# Reshaping an antibody Fv against a MaoC-like dehydratase

The surface this antibody Fv covers is a patch of strands and loops, part charged and part nonpolar, on a MaoC-like dehydratase from Alphaproteobacteria. Every structure and outcome here is a computed prediction, and none comes from an experiment.

Target: MSKSLFLDDLQVGQQWHGGPIEMTEADIIRFASEYDPQPMHIDSAAAANGRFGGIIASGWHVASVVMRDFVEVAPFGNTPLLGLKIDDLTWRVPVRPGDVLRITREVVDIARSRSKPDRGVLTMRMTVTNQEGAVVMAFTNLIQMPTRPDIDS

Starting design: VH: EVQLVESGGGLVQPGGSLRLSCAASGFTFRRYRMHWVRQAPGKGLEWVASITVGSGYSSYADSVKGRFTISADTSKNTAYLQMNSLRAEDTAVYYCARRGWDESEGGGPPEIRSYWGQGTLVTVSS VL: DIQMTQSPSSLSASVGDRVTITCRASQSIYTDLAWYQQKPGKAPKLLIYSATTLASGVPSRFSGSRSGTDFTLTISSLQPEDFATYYCQQIDWGGYGYTFGQGTKVEIK

Modelled complex:
């Protein structure tokens, strides 16, 4: 676990990086069989005859991998966070078996609460790229985050 | 150092076949996607085919579907383009290319690089 | 299919000129676009990726921008080594493959 960070420790433009994460065909089929069982995600024969010429990952699988990576990277350590909102979620380039994903997390806004000085809202931009640097998914995440506790006053 | 070296170009009659090779070195081959891009004399660039090396997942431009097959041999770090039923309009310089994150990059910000071979000329003429 | 329409097909300019080249995608591709430079007898060289990000080692006189489906490559002050053909490429947006624009030849006036 990294050192815990609080809202006051962050700056706009600060970044963290996740991955590499390999997206195997077996994992793609396993996830989609449970959560998004469209033929293009689970049925190799149907997918081969479809628009993509083969299996592609569910967009929700890619989103889930981003969350798992966030927990593993732990950019703020043990600081408790509350997810408030996801804005502008886009799936852009398909994720194929054998693709290797990387994640960039960037602070784009920091807003302290005027009525609740012990917390505020962190706005982060998440960008997921494949091994070619093409963006496969992007979104903005609004997170309630505590400020560093006052110990003298 | 990343290097890509194409070979196998030459003169071939219409309807004939030819196999191009792209020998790769200086990176972990299985982690990347390899591309073939062609350029007819005096013309622009045209994407031909791509392969995700680690899975064998391949895709093709409509102009070559059913005639061309891309493949990769991880034991030889080599991508191939098998070209069948060749036509005069397939005459071009064929490049192999790799695009992506540079594995040799240190602790700095991630950077995308594009590597191309020197090209190999395919001439389809009777 | 995604078509990338580049304009102009050629232009003449002098050293020191500001040069702009436009690439229009046939549908939204967000920032999924690269720019390449190619000199005669050479393989292409990557200039810009993700529409606006300058590749390593590329001079800062090059820049990329996006407005909707219109993408622009700008050379703020043309240098003698910049006379070349420039291509845009979309990078497998929506699984449609890796389509290039037709190219723009930049010639000395």
């Amino acid at each position: 676990m990294s050192k815990s960070l609080f809202l006051d420790d962050l700056q706009v433009g600060q970044q963290w990086h996740g991955g590499p994460i390999e997206m195997t065909e077996a994992d793609i089929i396993r996830f989609a069989s449970e959560y998004d069982p469209q033929p293009m995600h689970i049925d190799s024969a149907a997918a081969a005859n479809g628009r993509f010429g083969g299996i592609i990952a569910s967009g929700w699988h890619v989103a889930s991998v981003v969350m798992r990576d966030f927990v593993e990277v732990a950019p703020f350590g043990n600081t408790p966070l509350l997810g408030l909102k996801i804005d502008d979620l886009t799936w852009r380039v398909p994720v194929r078996p054998g693709d290797v994903l990387r994640i960039t997390r960037e602070v784009v806004d920091i807003a302290r609460s005027r009525s609740k000085p012990d917390r505020g809202v962190l706005t982060m931009r998440m960008t997921v790229t494949n091994q070619e640097g093409a963006v496969v998914m992007a979104f903005t995440n609004l997170i309630q985050m505590p400020t560093r506790p006052d110990i003298d006053s | 150092e990343v290097q890509l070296v194409e070979s196998g170009g030459g003169l071939v009659q219409p309807g004939g076949s030819l196999r191009l090779s792209c020998a790769a070195s200086g990176f972990t081959f299985r982690r990347y996607r390899m591309h073939w891009v062609r350029q007819a004399p005096g013309k622009g660039l045209e994407w031909v085919a791509s392969i995700t090396v680690g899975s064998g997942y391949s895709s093709y431009a409509d102009s070559v579907k059913g005639r061309f097959t891309i493949s990769a041999d991880t034991s030889k770090n080599t991508a191939y383009l098998q070209m069948n039923s060749l036509r005069a309009e397939d005459t071009a310089v064929y490049y192999c290319a790799r695009r992506g994150w540079d594995e040799s990059e240190g602790g700095g910000p991630p950077e995308i690089r594009s590597y191309w071979g020197q090209g190999t000329l395919v001439t389809v003429s009777s | 299919d995604i078509q990338m329409t580049q304009s102009p097909s050629s232009l003449s300019a002098s050293v020191g000129d500001r040069v702009t080249i436009t690439c229009r995608a046939s549908q939204s591709i967000y920032t999924d676009l690269a720019w390449y430079q190619q000199k005669p007898g050479k393989a292409p060289k990557l200039l810009i990726y993700s529409a606006t990000t300058l590749a390593s080692g590329v001079p800062s006189r090059f820049s990329g921008s996006r407005s909707g489906t219109d993408f622009t490559l700008t050379i703020s002050s043309l240098q003698p080594e910049d006379f070349a053909t420039y291509y845009c490429q979309q990078i497998d947006w929506g699984g449609y493959g890796y389509t290039f624009g037709q190219g723009t030849k930049v010639e000395i006036k």

HC and LC mark the binder's heavy and light chains, each numbered sequentially.

## LC Y96W and Y98N

Would Y to W at position 96 and Y to N at position 98, both in LC CDR3, be a step backward?

Prediction: Yes, binding worsens. LC Y96 hydrogen-bonds to target R51, and LC Y98 to target E132. Tryptophan still lies against R51 but loses the bond, while the shorter asparagine makes no lasting contact. Either loss could matter, and the starting design stays.

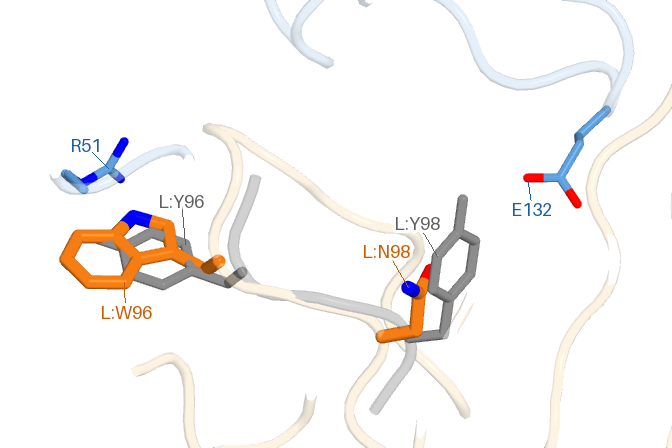
LC Y96W and Y98N near target R51 and E132, with old side chains gray, new ones orange and target residues blue. The close-ups each come from a single predicted structure, whose polar contacts are dashed; the text counts only contacts that most of the models share.

## HC R33S and S55Y

Weaker or stronger: the binder with R to S at position 33 in HC CDR1 and S to Y at position 55 in HC CDR2?

Prediction: Much weaker. HC R33 forms salt bridges with target D99 and E132, and HC S55 hydrogen-bonds to the backbone of target P97. The mutant cannot be placed reliably on the target, so lost charge and added bulk remain only suspects. Both swaps are dropped.

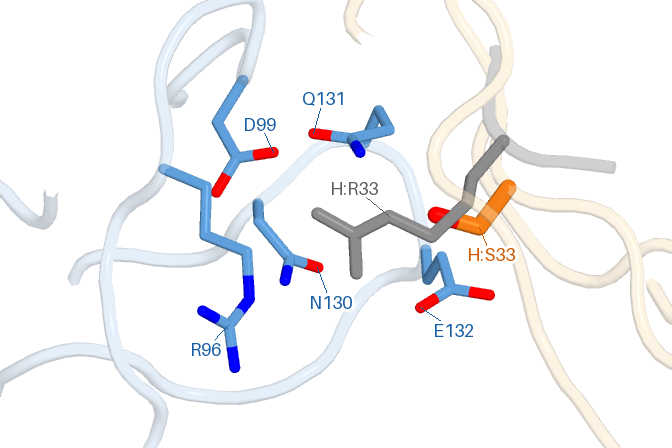
HC R33S with target R96, D99 and E132.

## HC I112V and LC W93Y

How does a mutant with I to V at position 112 in HC CDR3 and W to Y at position 93 in LC CDR3 compare with the best design so far?

Prediction: It outperforms the starting design. HC I112 rests on target G133, whereas the smaller valine just grazes E132 and G133. Either aromatic at LC 93 lies against target R92, and LC Y96 loses its hydrogen bond to target R51. These contacts do not explain the gain. Both swaps carry forward.

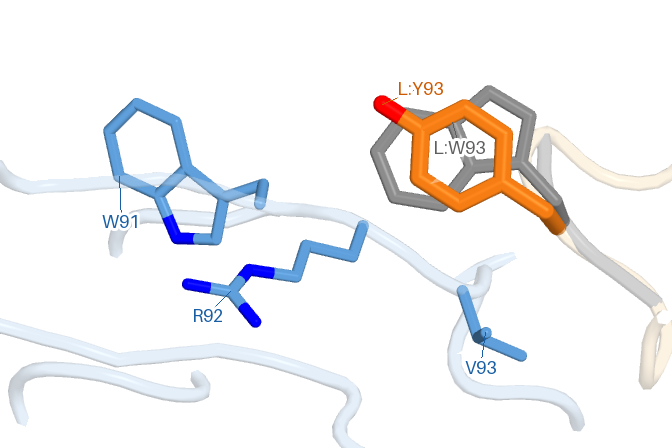
LC W93Y beside target W91, R92 and V93.

## LC G97L

Is binding better after G to L at position 97 in LC CDR3, or not?

Prediction: Better, yes. Neither residue keeps a contact with the target, so the effect is probably indirect, perhaps through stiffening the loop. HC R31 now reaches target V100, and HC W101 gains V100 and L101. HC R33 gives up its salt bridges but also escapes the like charge of target R96. The leucine is kept.

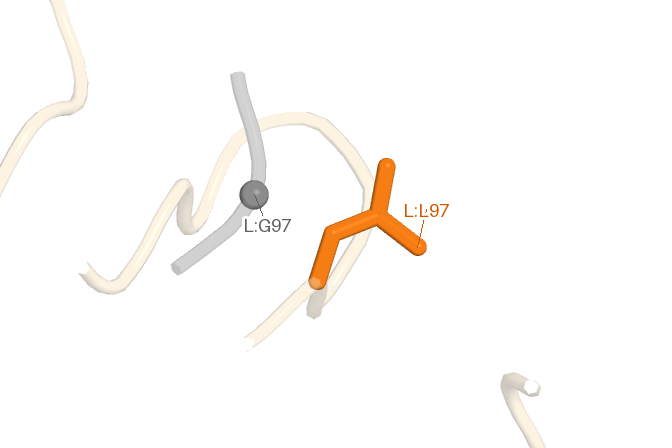
LC G97L, with no target residue close enough to draw.

## LC Y93W

Would Y to W at position 93, restoring the original LC residue, be a step backward?

Prediction: No, more like standing still. In the best design so far, LC Y93 sits against target V93 and A134 and hydrogen-bonds to E132. Tryptophan covers the same residues without that bond, suggesting that an aromatic ring is enough here. Tyrosine stays.

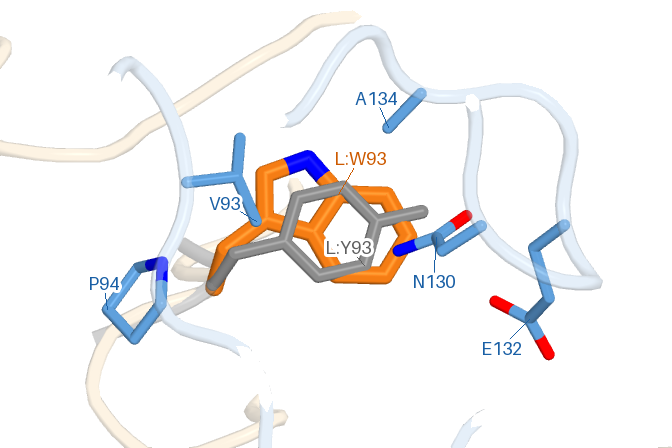
LC Y93W among target V93, E132 and A134.

## HC R31Q and G107Y

Weaker or stronger: the binder with R to Q at position 31 in HC CDR1 and G to Y at position 107 in HC CDR3?

Prediction: Weaker, by a wide margin. HC R31 leans on target P20 and V100, and glutamine lets go of both. HC G107 has no lasting contact, while tyrosine reaches target F52, V93 and P94. The binder shifts, losing the hydrogen bond from HC R99 to the target E132 backbone. The new ring may compete with LC Y30, which normally covers that spot, though either swap could be responsible. Neither is kept.

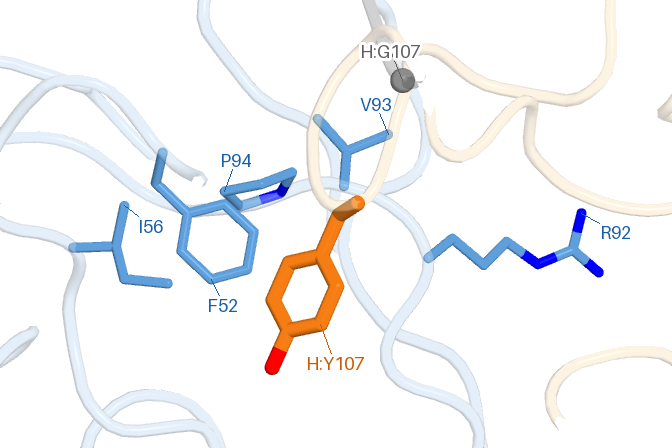
HC G107Y near target F52, V93 and P94, with the old binder laid onto the new pose.

## LC I29F and Y30F

How does a mutant with I to F at position 29 and Y to F at position 30, both in LC CDR1, compare with the best design so far?

Prediction: It matches closely. Either residue at LC 29 only brushes target R51. LC F30 keeps tyrosine's contacts with target F52, R92 and P94, though not V93. The ring apparently does much the same job, and the pair is set aside.

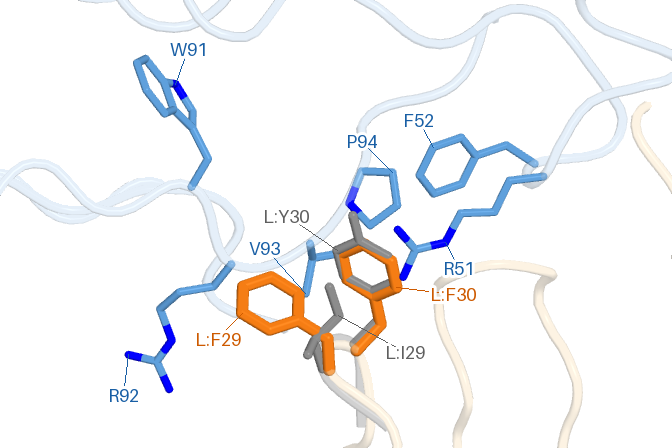
LC I29F and Y30F facing target R51, F52, R92 and P94.

## HC G54V and V112D

Is binding better after G to V at position 54 in HC CDR2 and V to D at position 112 in HC CDR3, or not?

Prediction: It is far worse. HC G54 lightly meets target G98, and HC V112 skirts target E132 and G133. No dependable binding arrangement emerges for the mutant. Valine might strain the CDR2 loop, or aspartate might repel E132, but the two cannot be separated. Both are discarded.

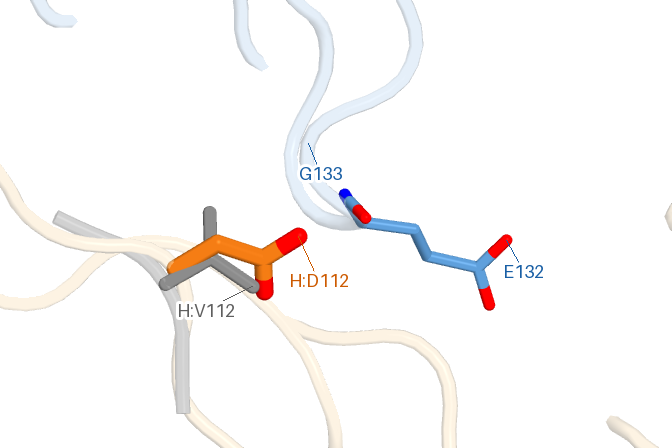
HC V112D with target E132 and G133.

## LC Y30F

Would Y to F at position 30 of the LC, on its own, be a step backward?

Prediction: No, binding holds about level. Phenylalanine retains target F52, V93 and P94, this time losing R92. On this largely nonpolar patch, the hydroxyl seems dispensable. The design keeps tyrosine.

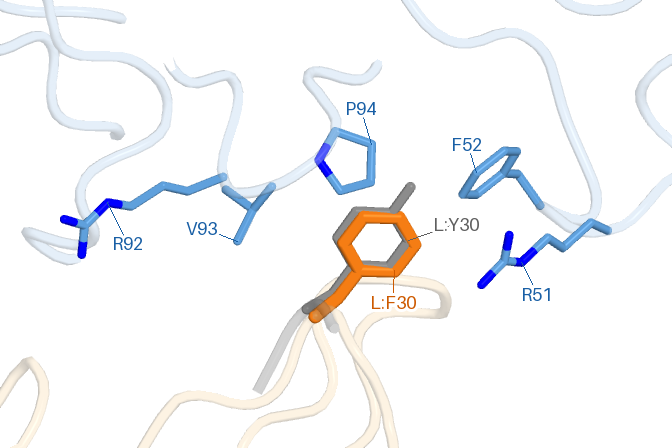
LC Y30F beside target F52, R92, V93 and P94.

## HC R31Y and LC G95F

Weaker or stronger: the binder with R to Y at position 31 in HC CDR1 and G to F at position 95 in LC CDR3?

Prediction: Stronger. HC Y31 keeps target P20 and V100, adds E22, and removes a positive charge from beside target R102. LC G95 only skims target R96, whereas phenylalanine settles against F52. LC Y96 also gains target D99. Added ring contact and reduced repulsion are both plausible causes, so the swaps share the credit and carry forward.

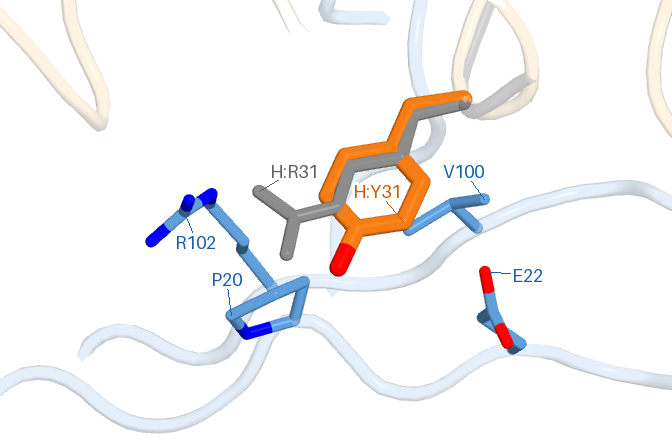
HC R31Y with target P20, E22, V100 and R102.

## HC Y31N and LC Y96L

How does a mutant with Y to N at HC position 31 and Y to L at LC position 96 compare with the best design so far?

Prediction: It falls short. HC N31 retains target V100 but loses P20 and E22. LC Y96 lies against target R96 and hydrogen-bonds to D99, while leucine has no hydroxyl and hardly reaches R96. A restored salt bridge from HC R33 to target D99 apparently cannot compensate. Both tyrosines stay.

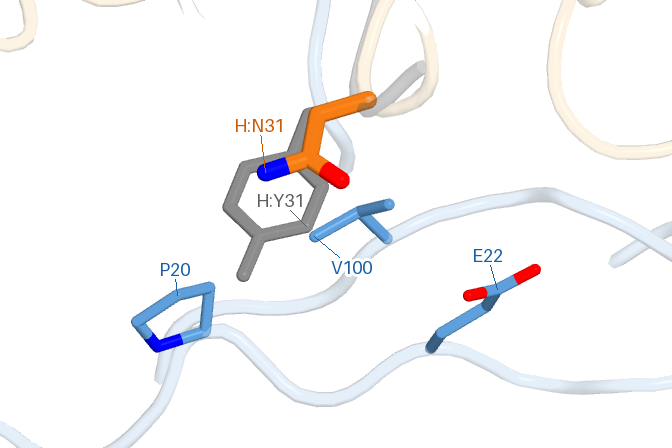
HC Y31N near target P20, E22 and V100.

## HC G100Y

Is binding better after G to Y at position 100 in HC CDR3, or not?

Prediction: No, it is worse. Glycine grazes target Q131 and E132, and tyrosine presses against E132. Salt bridges appear from HC R99 to target E132 and from HC E103 to target R102. However, HC W101 loses target V100 and L101, and HC Y31 loses E22. The bulk probably displaces packing worth more than the new charge pairs. Glycine remains.

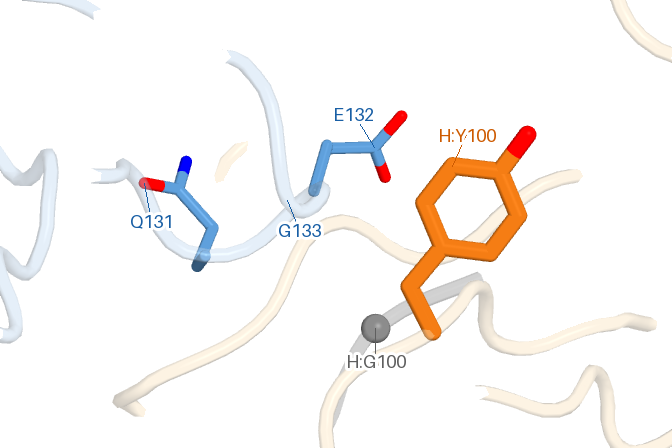
HC G100Y next to target Q131, E132 and G133.

## HC P110V

Would P to V at position 110 in HC CDR3 be a step backward?

Prediction: No, little changes. Proline rests against target H17, while valine makes only glancing contact with H17, R102 and T104. This contact seems to contribute little, and proline stays.

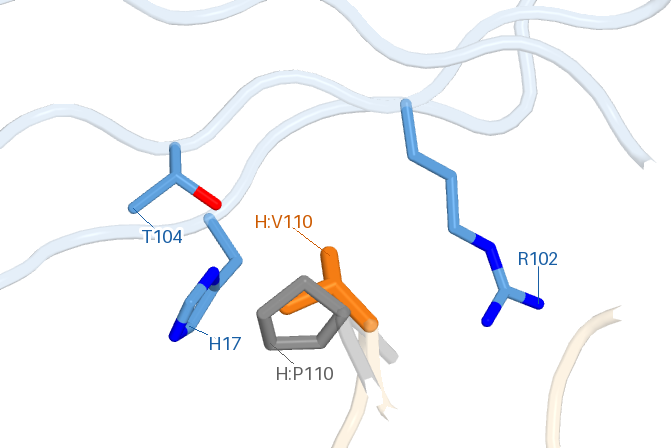
HC P110V near target H17, R102 and T104.

## HC S55G

Weaker or stronger: the binder with S to G at position 55 in HC CDR2?

Prediction: Neither. Glycine gives up serine's hydrogen bond to the target P97 backbone and only brushes P97 and G98. That bond therefore looks optional, hinting that its loss alone does not explain the earlier result with HC R33S and S55Y. Serine is retained.

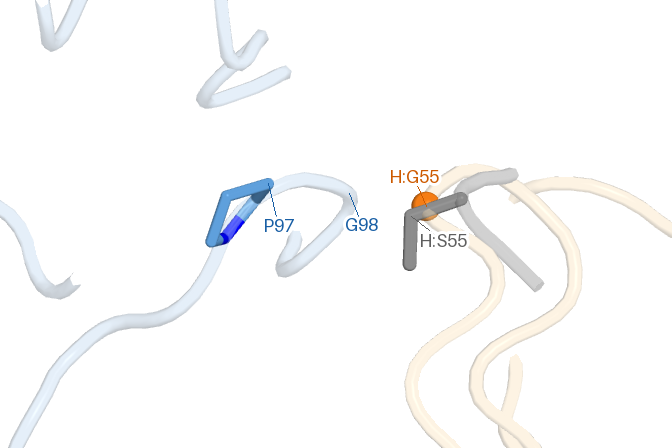
HC S55G beside target P97 and G98.

## The best design overall

The best design carries HC R31Y and I112V with LC W93Y, G95F and G97L. It is predicted to bind far better than the start, with a confidently modelled interface.

Final design: VH: EVQLVESGGGLVQPGGSLRLSCAASGFTFRYYRMHWVRQAPGKGLEWVASITVGSGYSSYADSVKGRFTISADTSKNTAYLQMNSLRAEDTAVYYCARRGWDESEGGGPPEVRSYWGQGTLVTVSS VL: DIQMTQSPSSLSASVGDRVTITCRASQSIYTDLAWYQQKPGKAPKLLIYSATTLASGVPSRFSGSRSGTDFTLTISSLQPEDFATYYCQQIDYGFYLYTFGQGTKVEIK

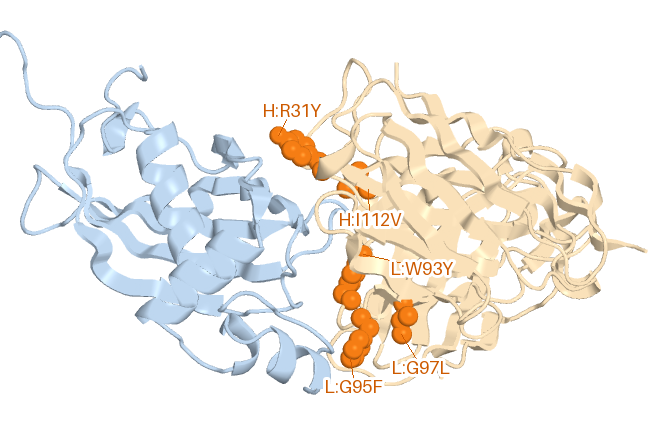
The final complex, with the target pale blue, the binder pale orange and side chains that differ from the start as orange spheres.

## What this target wants

The predictions favor aromatic rings over the target's nonpolar patches. HC Y31 covers target P20 and V100, HC W101 spans V100 through R102, and LC F95 meets F52. LC 30 accepts Y or F against target F52 and P94, and LC 93 accepts Y or W against V93 and A134. Leucine is favored over glycine at LC 97, apparently as indirect support.

Polar partners complete the modelled interface. HC R30 pairs with target E22, LC Y96 hydrogen-bonds to D99, and HC H35, HC R99 and LC Y98 bond to E132. Extra salt bridges do not guarantee a predicted gain, particularly when packing is lost.

The predictions argue against tyrosine in place of HC G100. Paired swaps also suggest, less certainly, avoiding bulk at HC 54, 55 and 107, serine at HC 33, an acid at HC 112, Q or N at HC 31, and loss of the tyrosines at LC 96 and 98.